# Fitting a minibinder to a barstar-like protein

The starting design is a helical minibinder of 75 residues that rests its second and third helices against a barstar (barnase inhibitor) domain-containing protein from Desertihabitans. All structures and binding effects here are computed, not measured.

Target: MDRRPLRVVRADRPVTGGVRRVVATAEEARRALQDEGWRVAVLDAGSRAELFAQLQRALGRSGGANLDALWDLLREVETPLALIWESWAEVAAADPGWFRRVLAVFEARGGEPGEPVVLVLL

Starting design: PPPVLSDLELEVLNELLEGAVPSKQLPVIMRYIREASDAGDLAEIYSILEAAFGLTPDEVRELLEEVAEEAAALQ

Computed backbone of the complex, before any changes:
């Protein structure tokens, strides 16, 4: 088990993006992320189509349901954004190759300049 | 041909993975692993474990070796 402590955000501390695996309740994760300075959106997506629909809704943008479109959406984030994904295991187990590519997109975005995005696997 | 993992091996795997993800996610993962095992699909079992737990192929191999050893000790 690898549980990373969520840190209290202080003035001028940078926030980091990428992917986090967290063993916590959704409410605990939301509170800690909000204290770090993240805008929090919760994704209750058990399928690929649900994931894209919920991401588009959270960002107020439309687009295709593919990994290039995901990358473009993540580039358009205007404030630090944390995405809590509650039903990720169904997607990971049903389509593990695709799930790994989604995680790779978030990790690659986390290495880029711009407003950070973190995907939180709950 | 027999399943990749016996019922006892699936139970041992479940126990070894407890705490690595929240408790509600593990039954979902184990359901798909059992289906892949019943289909004789070892490669799919690797894919699921790698994706769900962020494991390398060597880490999956070590995990499954430990599962086999513990199951054998319990028989």
């Amino acid at each position: 088990m690898d549980r990373r402590p969520l840190r209290v955000v202080r003035a001028d501390r940078p926030v980091t993006g990428g992917v986090r695996r967290v063993v916590a309740t959704a409410e605990e994760a939301r509170r800690a992320l909000q204290d770090e300075g993240w805008r929090v959106a919760v994704l209750d997506a058990g399928s690929r189509a649900e994931l894209f629909a919920q991401l588009q809704r959270a960002l107020g943008r439309s687009g295709g349901a593919n990994l290039d479109a995901l990358w473009d959406l993540l580039r358009e984030v205007e404030t630090p954004l944390a995405l809590i994904w509650e039903s990720w295991a169904e997607v990971a187990a049903a389509d593990p190759g695709w799930f790994r590519r989604v995680l790779a997109v978030f990790e690659a975005r986390g290495g880029e300049p711009g407003e950070p995005v973190v995907l939180v696997l709950l | 041909p027999p399943p990749v993992l016996s019922d006892l091996e699936l139970e041992v795997l479940n126990e070894l993975l407890e705490g690595a993800v929240p408790s509600k996610q593990l039954p979902v993962i184990m359901r798909y692993i059992r289906e892949a095992s019943d289909a004789g699909d070892l490669a799919e079992i690797y894919s699921i474990l790698e994706a769900a737990f962020g494991l390398t192929p060597d880490e999956v191999r070590e995990l499954l070796e430990e599962v086999a050893e513990e199951a054998a000790a319990l028989q």

From helix 2, the binder's Gln25 hydrogen-bonds to the backbone of target Glu86 and Leu122, while its Arg31 and Tyr32 engage target Glu90. Helix 3 lies across target Ala93, Pro96 and Arg100. Each new design is compared with the best so far, called the reference.

## The loop before helix 2, and helix 4

Mutating proline 22 to leucine and proline 57 to arginine is predicted to enhance affinity. In the binder's loop, Leu22 keeps proline's contacts with target Val23 and Leu122 and adds Ala24. Position 57, in helix 4, makes no lasting contact either way. The binder shifts, bringing its Leu55 against target Val8. Extra nonpolar packing may explain the gain, though neither mutation is tested alone. Both carry forward.

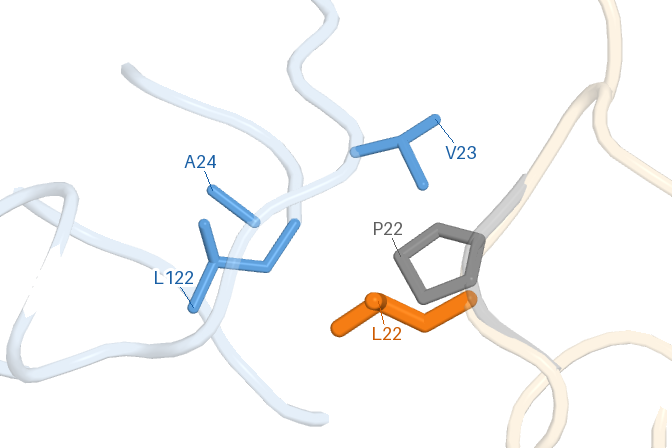
Proline 22 to leucine near target Val23, Ala24 and Leu122, with the old binder overlaid on the new pose (old side chain gray, new orange, target blue). Throughout, dashed lines are the polar contacts of just the one model drawn; the text goes by what most predictions agree on, which may be fewer bonds.

The design with glutamate 59 to arginine and glutamate 62 to aspartate is modelled as strongly affinity-lowering. Neither helix 4 position holds the target before or after, so local contacts do not explain this. The binder moves, and its loop loses contacts: Val21 leaves target Trp88, and Leu22 leaves target Ala24 and Leu122.

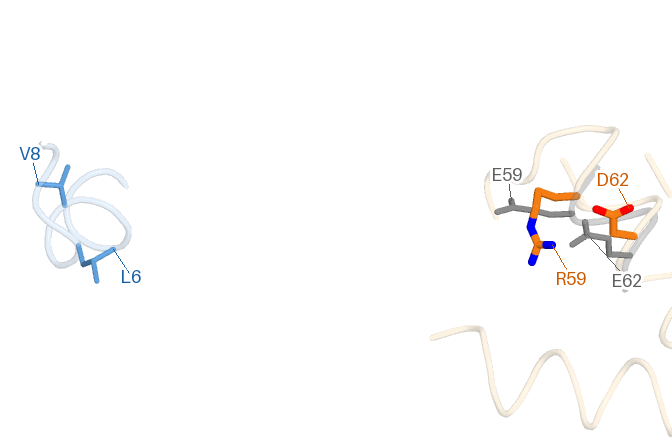
Glutamate 59 to arginine and glutamate 62 to aspartate, with target Leu6 and Val8.

## The helical face and its edges

When tyrosine 32 to phenylalanine and glutamate 50 to aspartate are introduced, the predicted complex is far weaker. Lacking a hydroxyl, Phe32 still meets target Ala93 and Ala94 but loses both hydrogen bond and packing with Glu90. Asp50 retains helix 3's salt bridge to target Arg100. The hydroxyl is a plausible cause, although the pose shifts and the same loop contacts disappear.

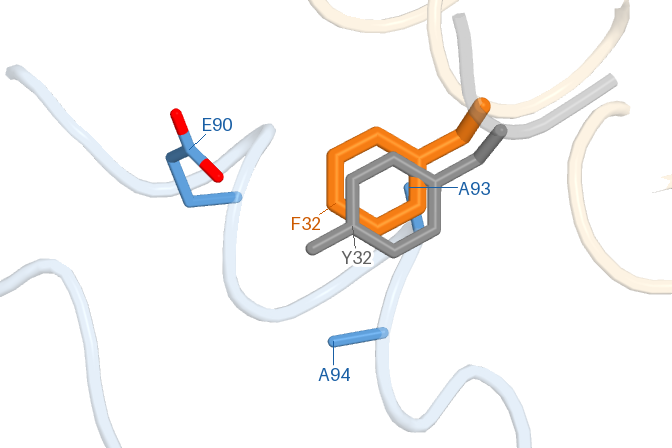
Tyrosine 32 to phenylalanine beside target Glu90, Ala93 and Ala94.

Here's what phenylalanine 53 to glutamate and glutamate 66 to tyrosine do: they sharply lower predicted affinity. In helix 3, Phe53 rests on target Val9, whereas Glu53 only grazes nearby arginines. Tyr66, in helix 4, settles against target Arg3, Arg4 and Pro5, and binder Glu59 pairs with target Arg13. These gains apparently cannot repay the lost aromatic packing and a shift that again loosens the loop.

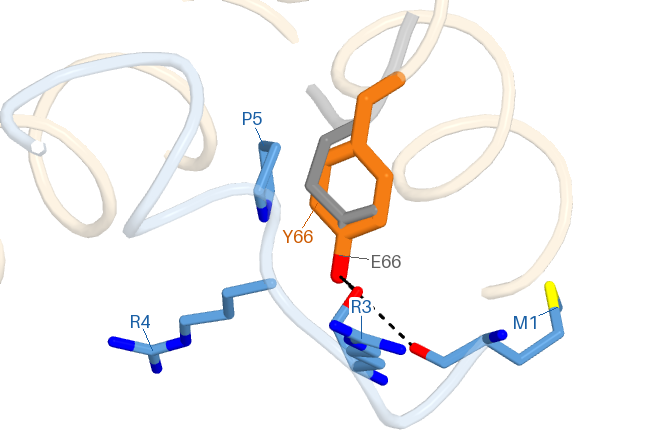
Glutamate 66 to tyrosine near target Arg3, Arg4 and Pro5.

Change arginine 31 to threonine and glutamate 62 to aspartate, and the modelled hold is much looser. Short, neutral Thr31 cannot replace helix 2's salt bridge to target Glu90, and position 62 remains out of contact. The lost charge pair may matter, but the loop slips again, and Asp62 also belongs to an earlier losing design.

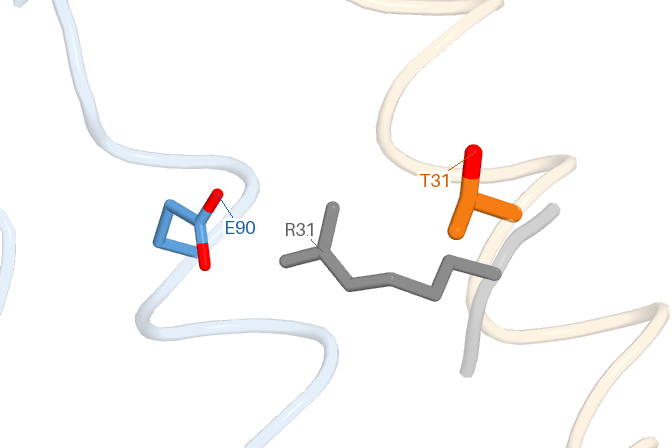
Arginine 31 to threonine opposite target Glu90.

The design with glutamate 15 to glutamine and alanine 52 to leucine is expected to bind far less avidly than the reference. Position 15, in helix 1, stays clear of the target. Leu52 keeps the backbone hydrogen bond to target Arg21 and reaches Trp88, Ala92 and Ala93. However, binder Ile48, Ala51 and Leu55 lose their packing against target Ala93, Arg100 and Val8, respectively. The larger side chain probably props helix 3 out of place.

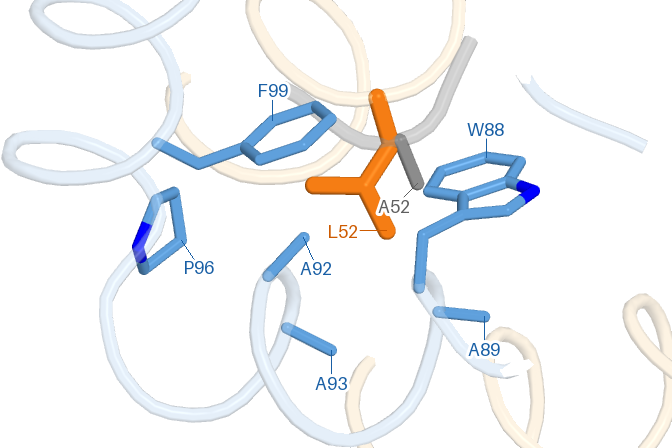
Alanine 52 to leucine among target Trp88, Ala92, Ala93 and Pro96.

## Helix 2 and the target's backbone

Mutating glutamate 18 to tryptophan and glutamine 25 to phenylalanine greatly reduces predicted affinity. Glu18 is a loop residue without a stable partner, whereas Gln25 bonds to the backbone of target Glu86 and Leu122, which a phenyl ring cannot do. That suggests a cause, but this design cannot be placed reliably, so its contacts are unknown.

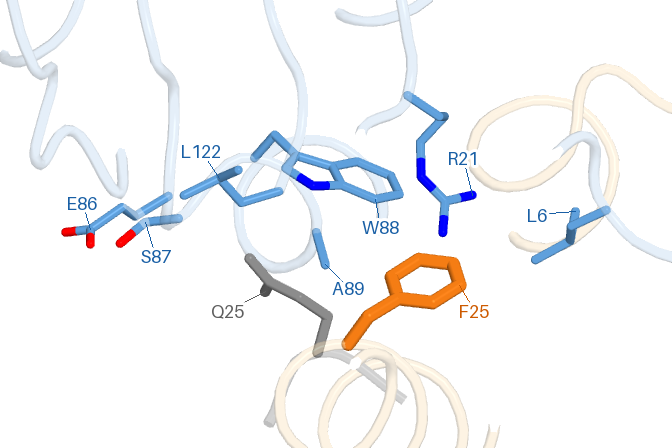
Glutamine 25 to phenylalanine, with target Glu86, Trp88, Ala89 and Leu122.

The design with glutamine 25 to asparagine and proline 27 to arginine is computed to be affinity-enhancing. Asn25 preserves the backbone hydrogen bonds and the packing against target Trp88 and Ala89, while position 27 stays out of contact. Binder Lys24 gains a salt bridge to target Glu86, and binder Ile29 reaches target Trp88. The shorter amide may seat helix 2 more snugly, or removing a proline may steady it. Both mutations join the reference.

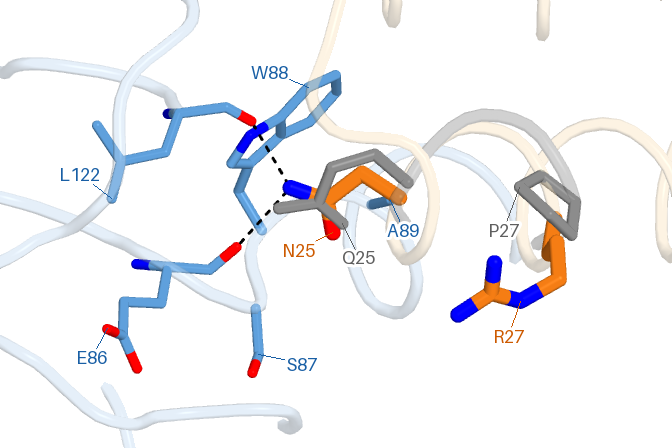
Glutamine 25 to asparagine and proline 27 to arginine, with target Glu86, Trp88, Ala89 and Leu122.

When asparagine 25 to leucine and serine 47 to asparagine are introduced, the predicted complex is much weaker. No trustworthy pose emerges, leaving the fate of Ser47's contact with target Pro96 unknown. Leucine roughly matches asparagine's shape but lacks its amide, so lost hydrogen bonds are a likely explanation.

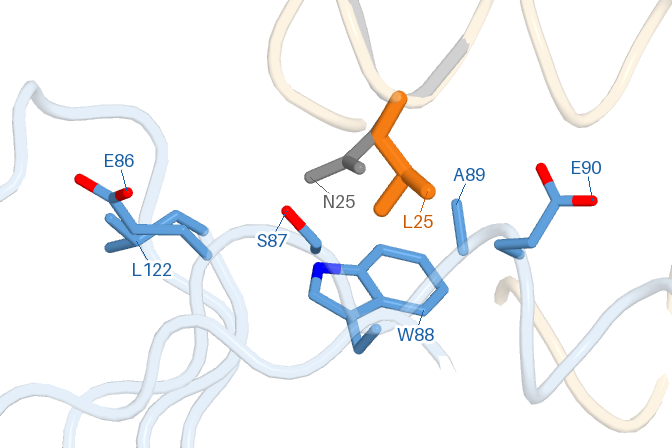
Asparagine 25 to leucine, overlaid on the earlier pose near target Glu86, Trp88 and Leu122.

Here's what glutamate 18 to proline and valine 28 to serine do: they lower modelled affinity. Position 18 still has no partner. Ser28 stays against target Ala89 but trades valine's packing on Glu90 for a hydrogen bond, and binder Lys24 exchanges its salt bridge for a hydrogen bond to target Ser87. Nonpolar cover may be worth more here, although proline could also strain the loop.

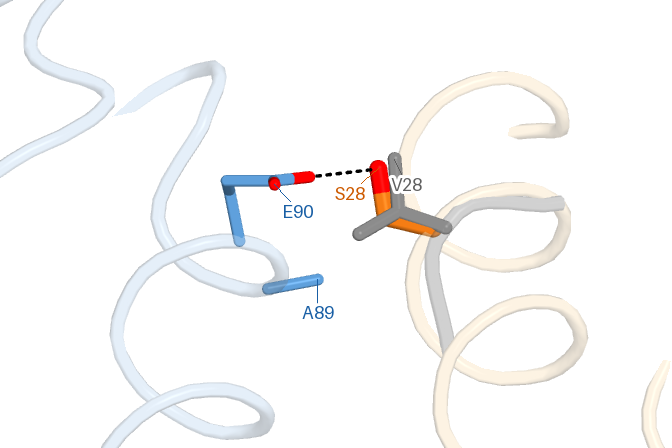
Valine 28 to serine against target Ala89 and Glu90.

## Around the loop and helix 3

Change leucine 22 to alanine and glutamate 44 to alanine, and the predicted hold is about the same. Ala22 keeps target Leu122 but misses Ala24, while Ala44, in helix 3, gives up a faint brush with target Ala93 and Pro96. These contacts seem to contribute little, and the reference stands.

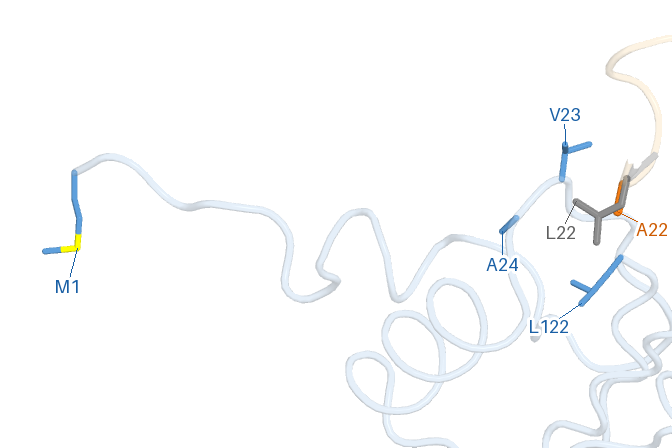
Leucine 22 to alanine near target Val23, Ala24 and Leu122.

The design with leucine 22 to proline and glutamate 44 to threonine is expected to bind about as well as the reference. The restored proline touches target Val23 and Leu122, Thr44 sits clear, and binder Lys24 loses its salt bridge. Neither mutation is kept, but the result casts doubt on leucine's share of the earlier gain.

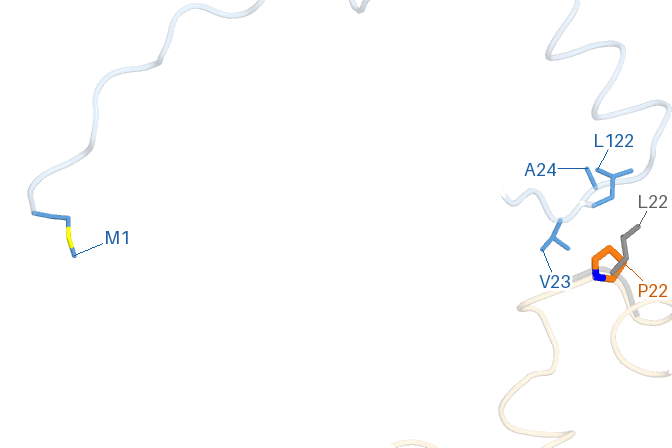
Leucine 22 to proline beside target Val23, Ala24 and Leu122.

Mutating valine 21 to threonine and serine 47 to alanine is predicted to be affinity-neutral, leaving the reference in place. Thr21 swaps packing against target Trp88 for a hydrogen bond to the Leu122 backbone, perhaps an even trade. Ala47 meets target Pro96 as serine does, suggesting that this contact needs no hydroxyl.

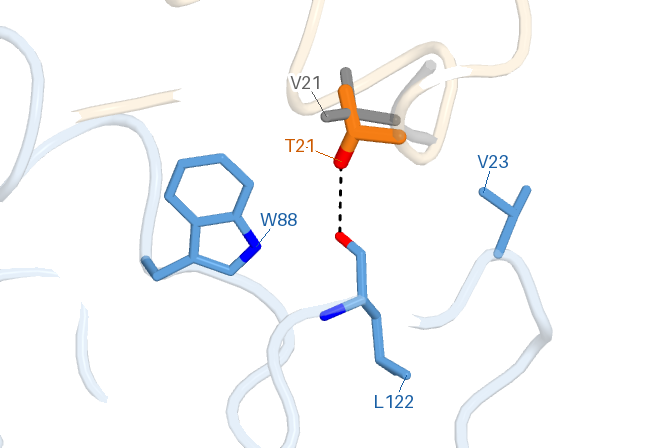
Valine 21 to threonine near target Val23, Trp88 and Leu122.

The design with asparagine 25 to leucine and phenylalanine 53 to isoleucine is modelled as strongly affinity-lowering. Its placement is too uncertain to read contacts from. In the reference, Phe53 only skims target Val9 and Arg21, so suspicion again falls on the missing amide at position 25.

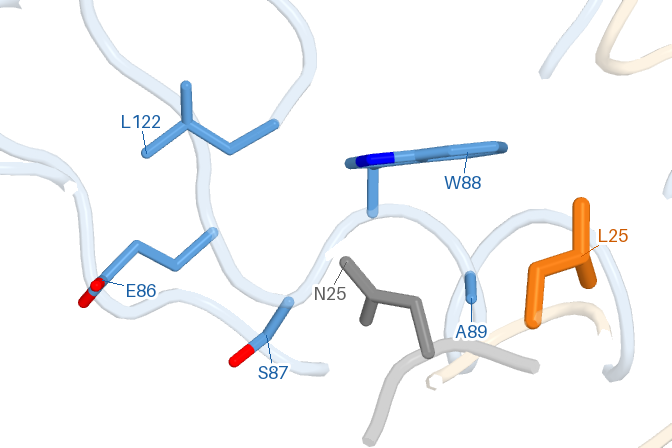
Asparagine 25 to leucine, with target Glu86, Trp88, Ala89 and Leu122.

When leucine 22 to arginine and glutamate 59 to lysine are introduced, predicted binding is essentially no different. Arg22 lies along target Val23 and Leu122 and hydrogen-bonds to the Ala24 backbone, possibly offsetting the loss of binder Lys24's salt bridge. Position 59 remains unengaged, and neither mutation carries forward.

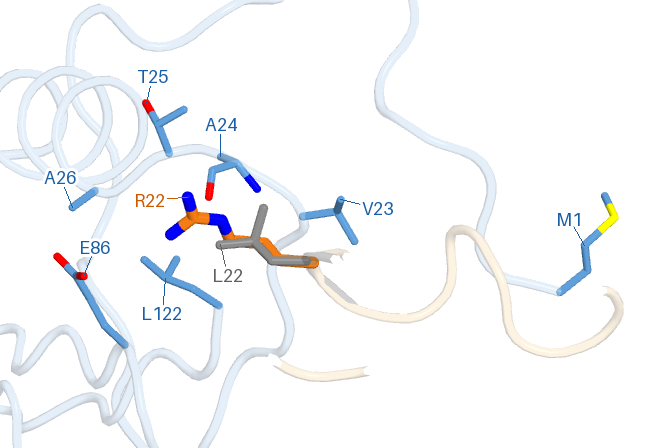
Leucine 22 to arginine near target Val23, Ala24, Glu86 and Leu122.

Here's what isoleucine 48 to leucine and glycine 54 to lysine do: they lower computed affinity. Leu48 adds target Pro96 to its Ala93 contact, and Lys54, in the loop after helix 3, pairs with target Glu107. Meanwhile, binder Ile29 leaves target Trp88, and binder Tyr32 loses packing against target Glu90 and Ala94. The local gains appear to come at helix 2's expense.

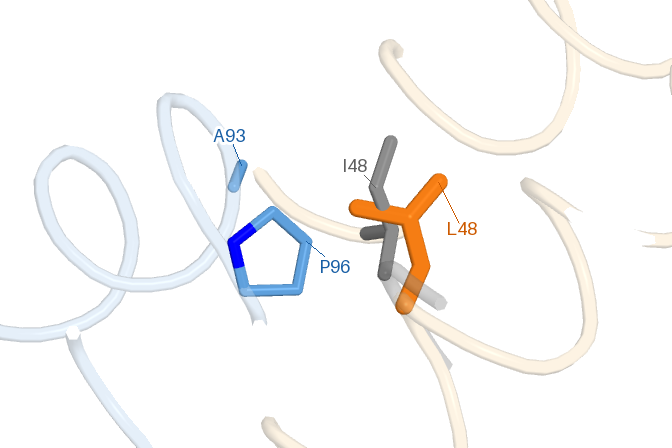
Isoleucine 48 to leucine against target Ala93 and Pro96.

Change leucine 22 to methionine and glutamate 50 to lysine, and the predicted hold is neither tighter nor looser. Met22 extends leucine's contacts to target Val23 and Thr25, while Lys50 puts a like charge beside target Arg100. Either the former salt bridge matters little or the effects cancel. The reference stays.

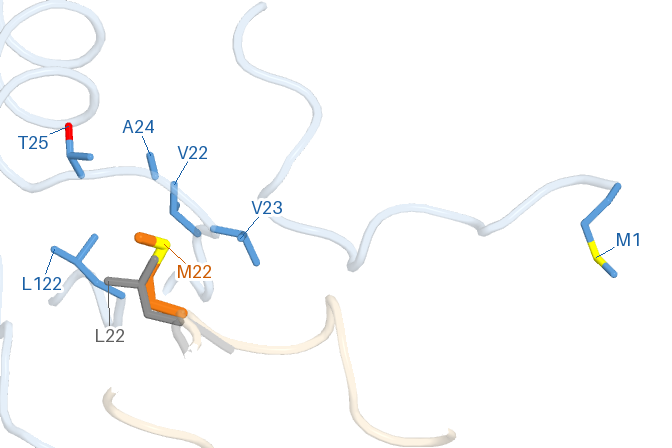
Leucine 22 to methionine along target Val23, Ala24, Thr25 and Leu122.

## The whole interface

The best design combines proline 22 to leucine, glutamine 25 to asparagine, proline 27 to arginine and proline 57 to arginine. Its interface is confidently modelled, and it is predicted to bind far better than the starting design.

Its sequence: PPPVLSDLELEVLNELLEGAVLSKNLRVIMRYIREASDAGDLAEIYSILEAAFGLTRDEVRELLEEVAEEAAALQ

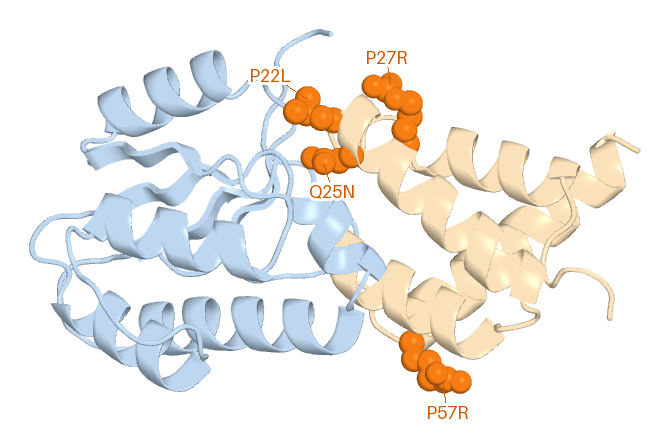
The final complex, with the target pale blue, the binder pale orange and the mutated side chains as orange spheres.

The predictions favor an amide at binder position 25, bonded to the backbone of target Glu86 and Leu122. Around target Glu90, they favor nonpolar Val28, positive Arg31 and hydroxyl-bearing Tyr32, and on helix 3, Ile48 and a small Ala52. Both improvements also remove a proline from a helix. Because the mutations come in pairs, each of these preferences remains an inference.

Binder position 22 accepts varied side chains, and positions 21, 44 and 47 tolerate some small ones. The predictions argue against hydrophobic replacements at 25, extra bulk at 52, and new peripheral contacts that unseat helix 2 or the loop before it.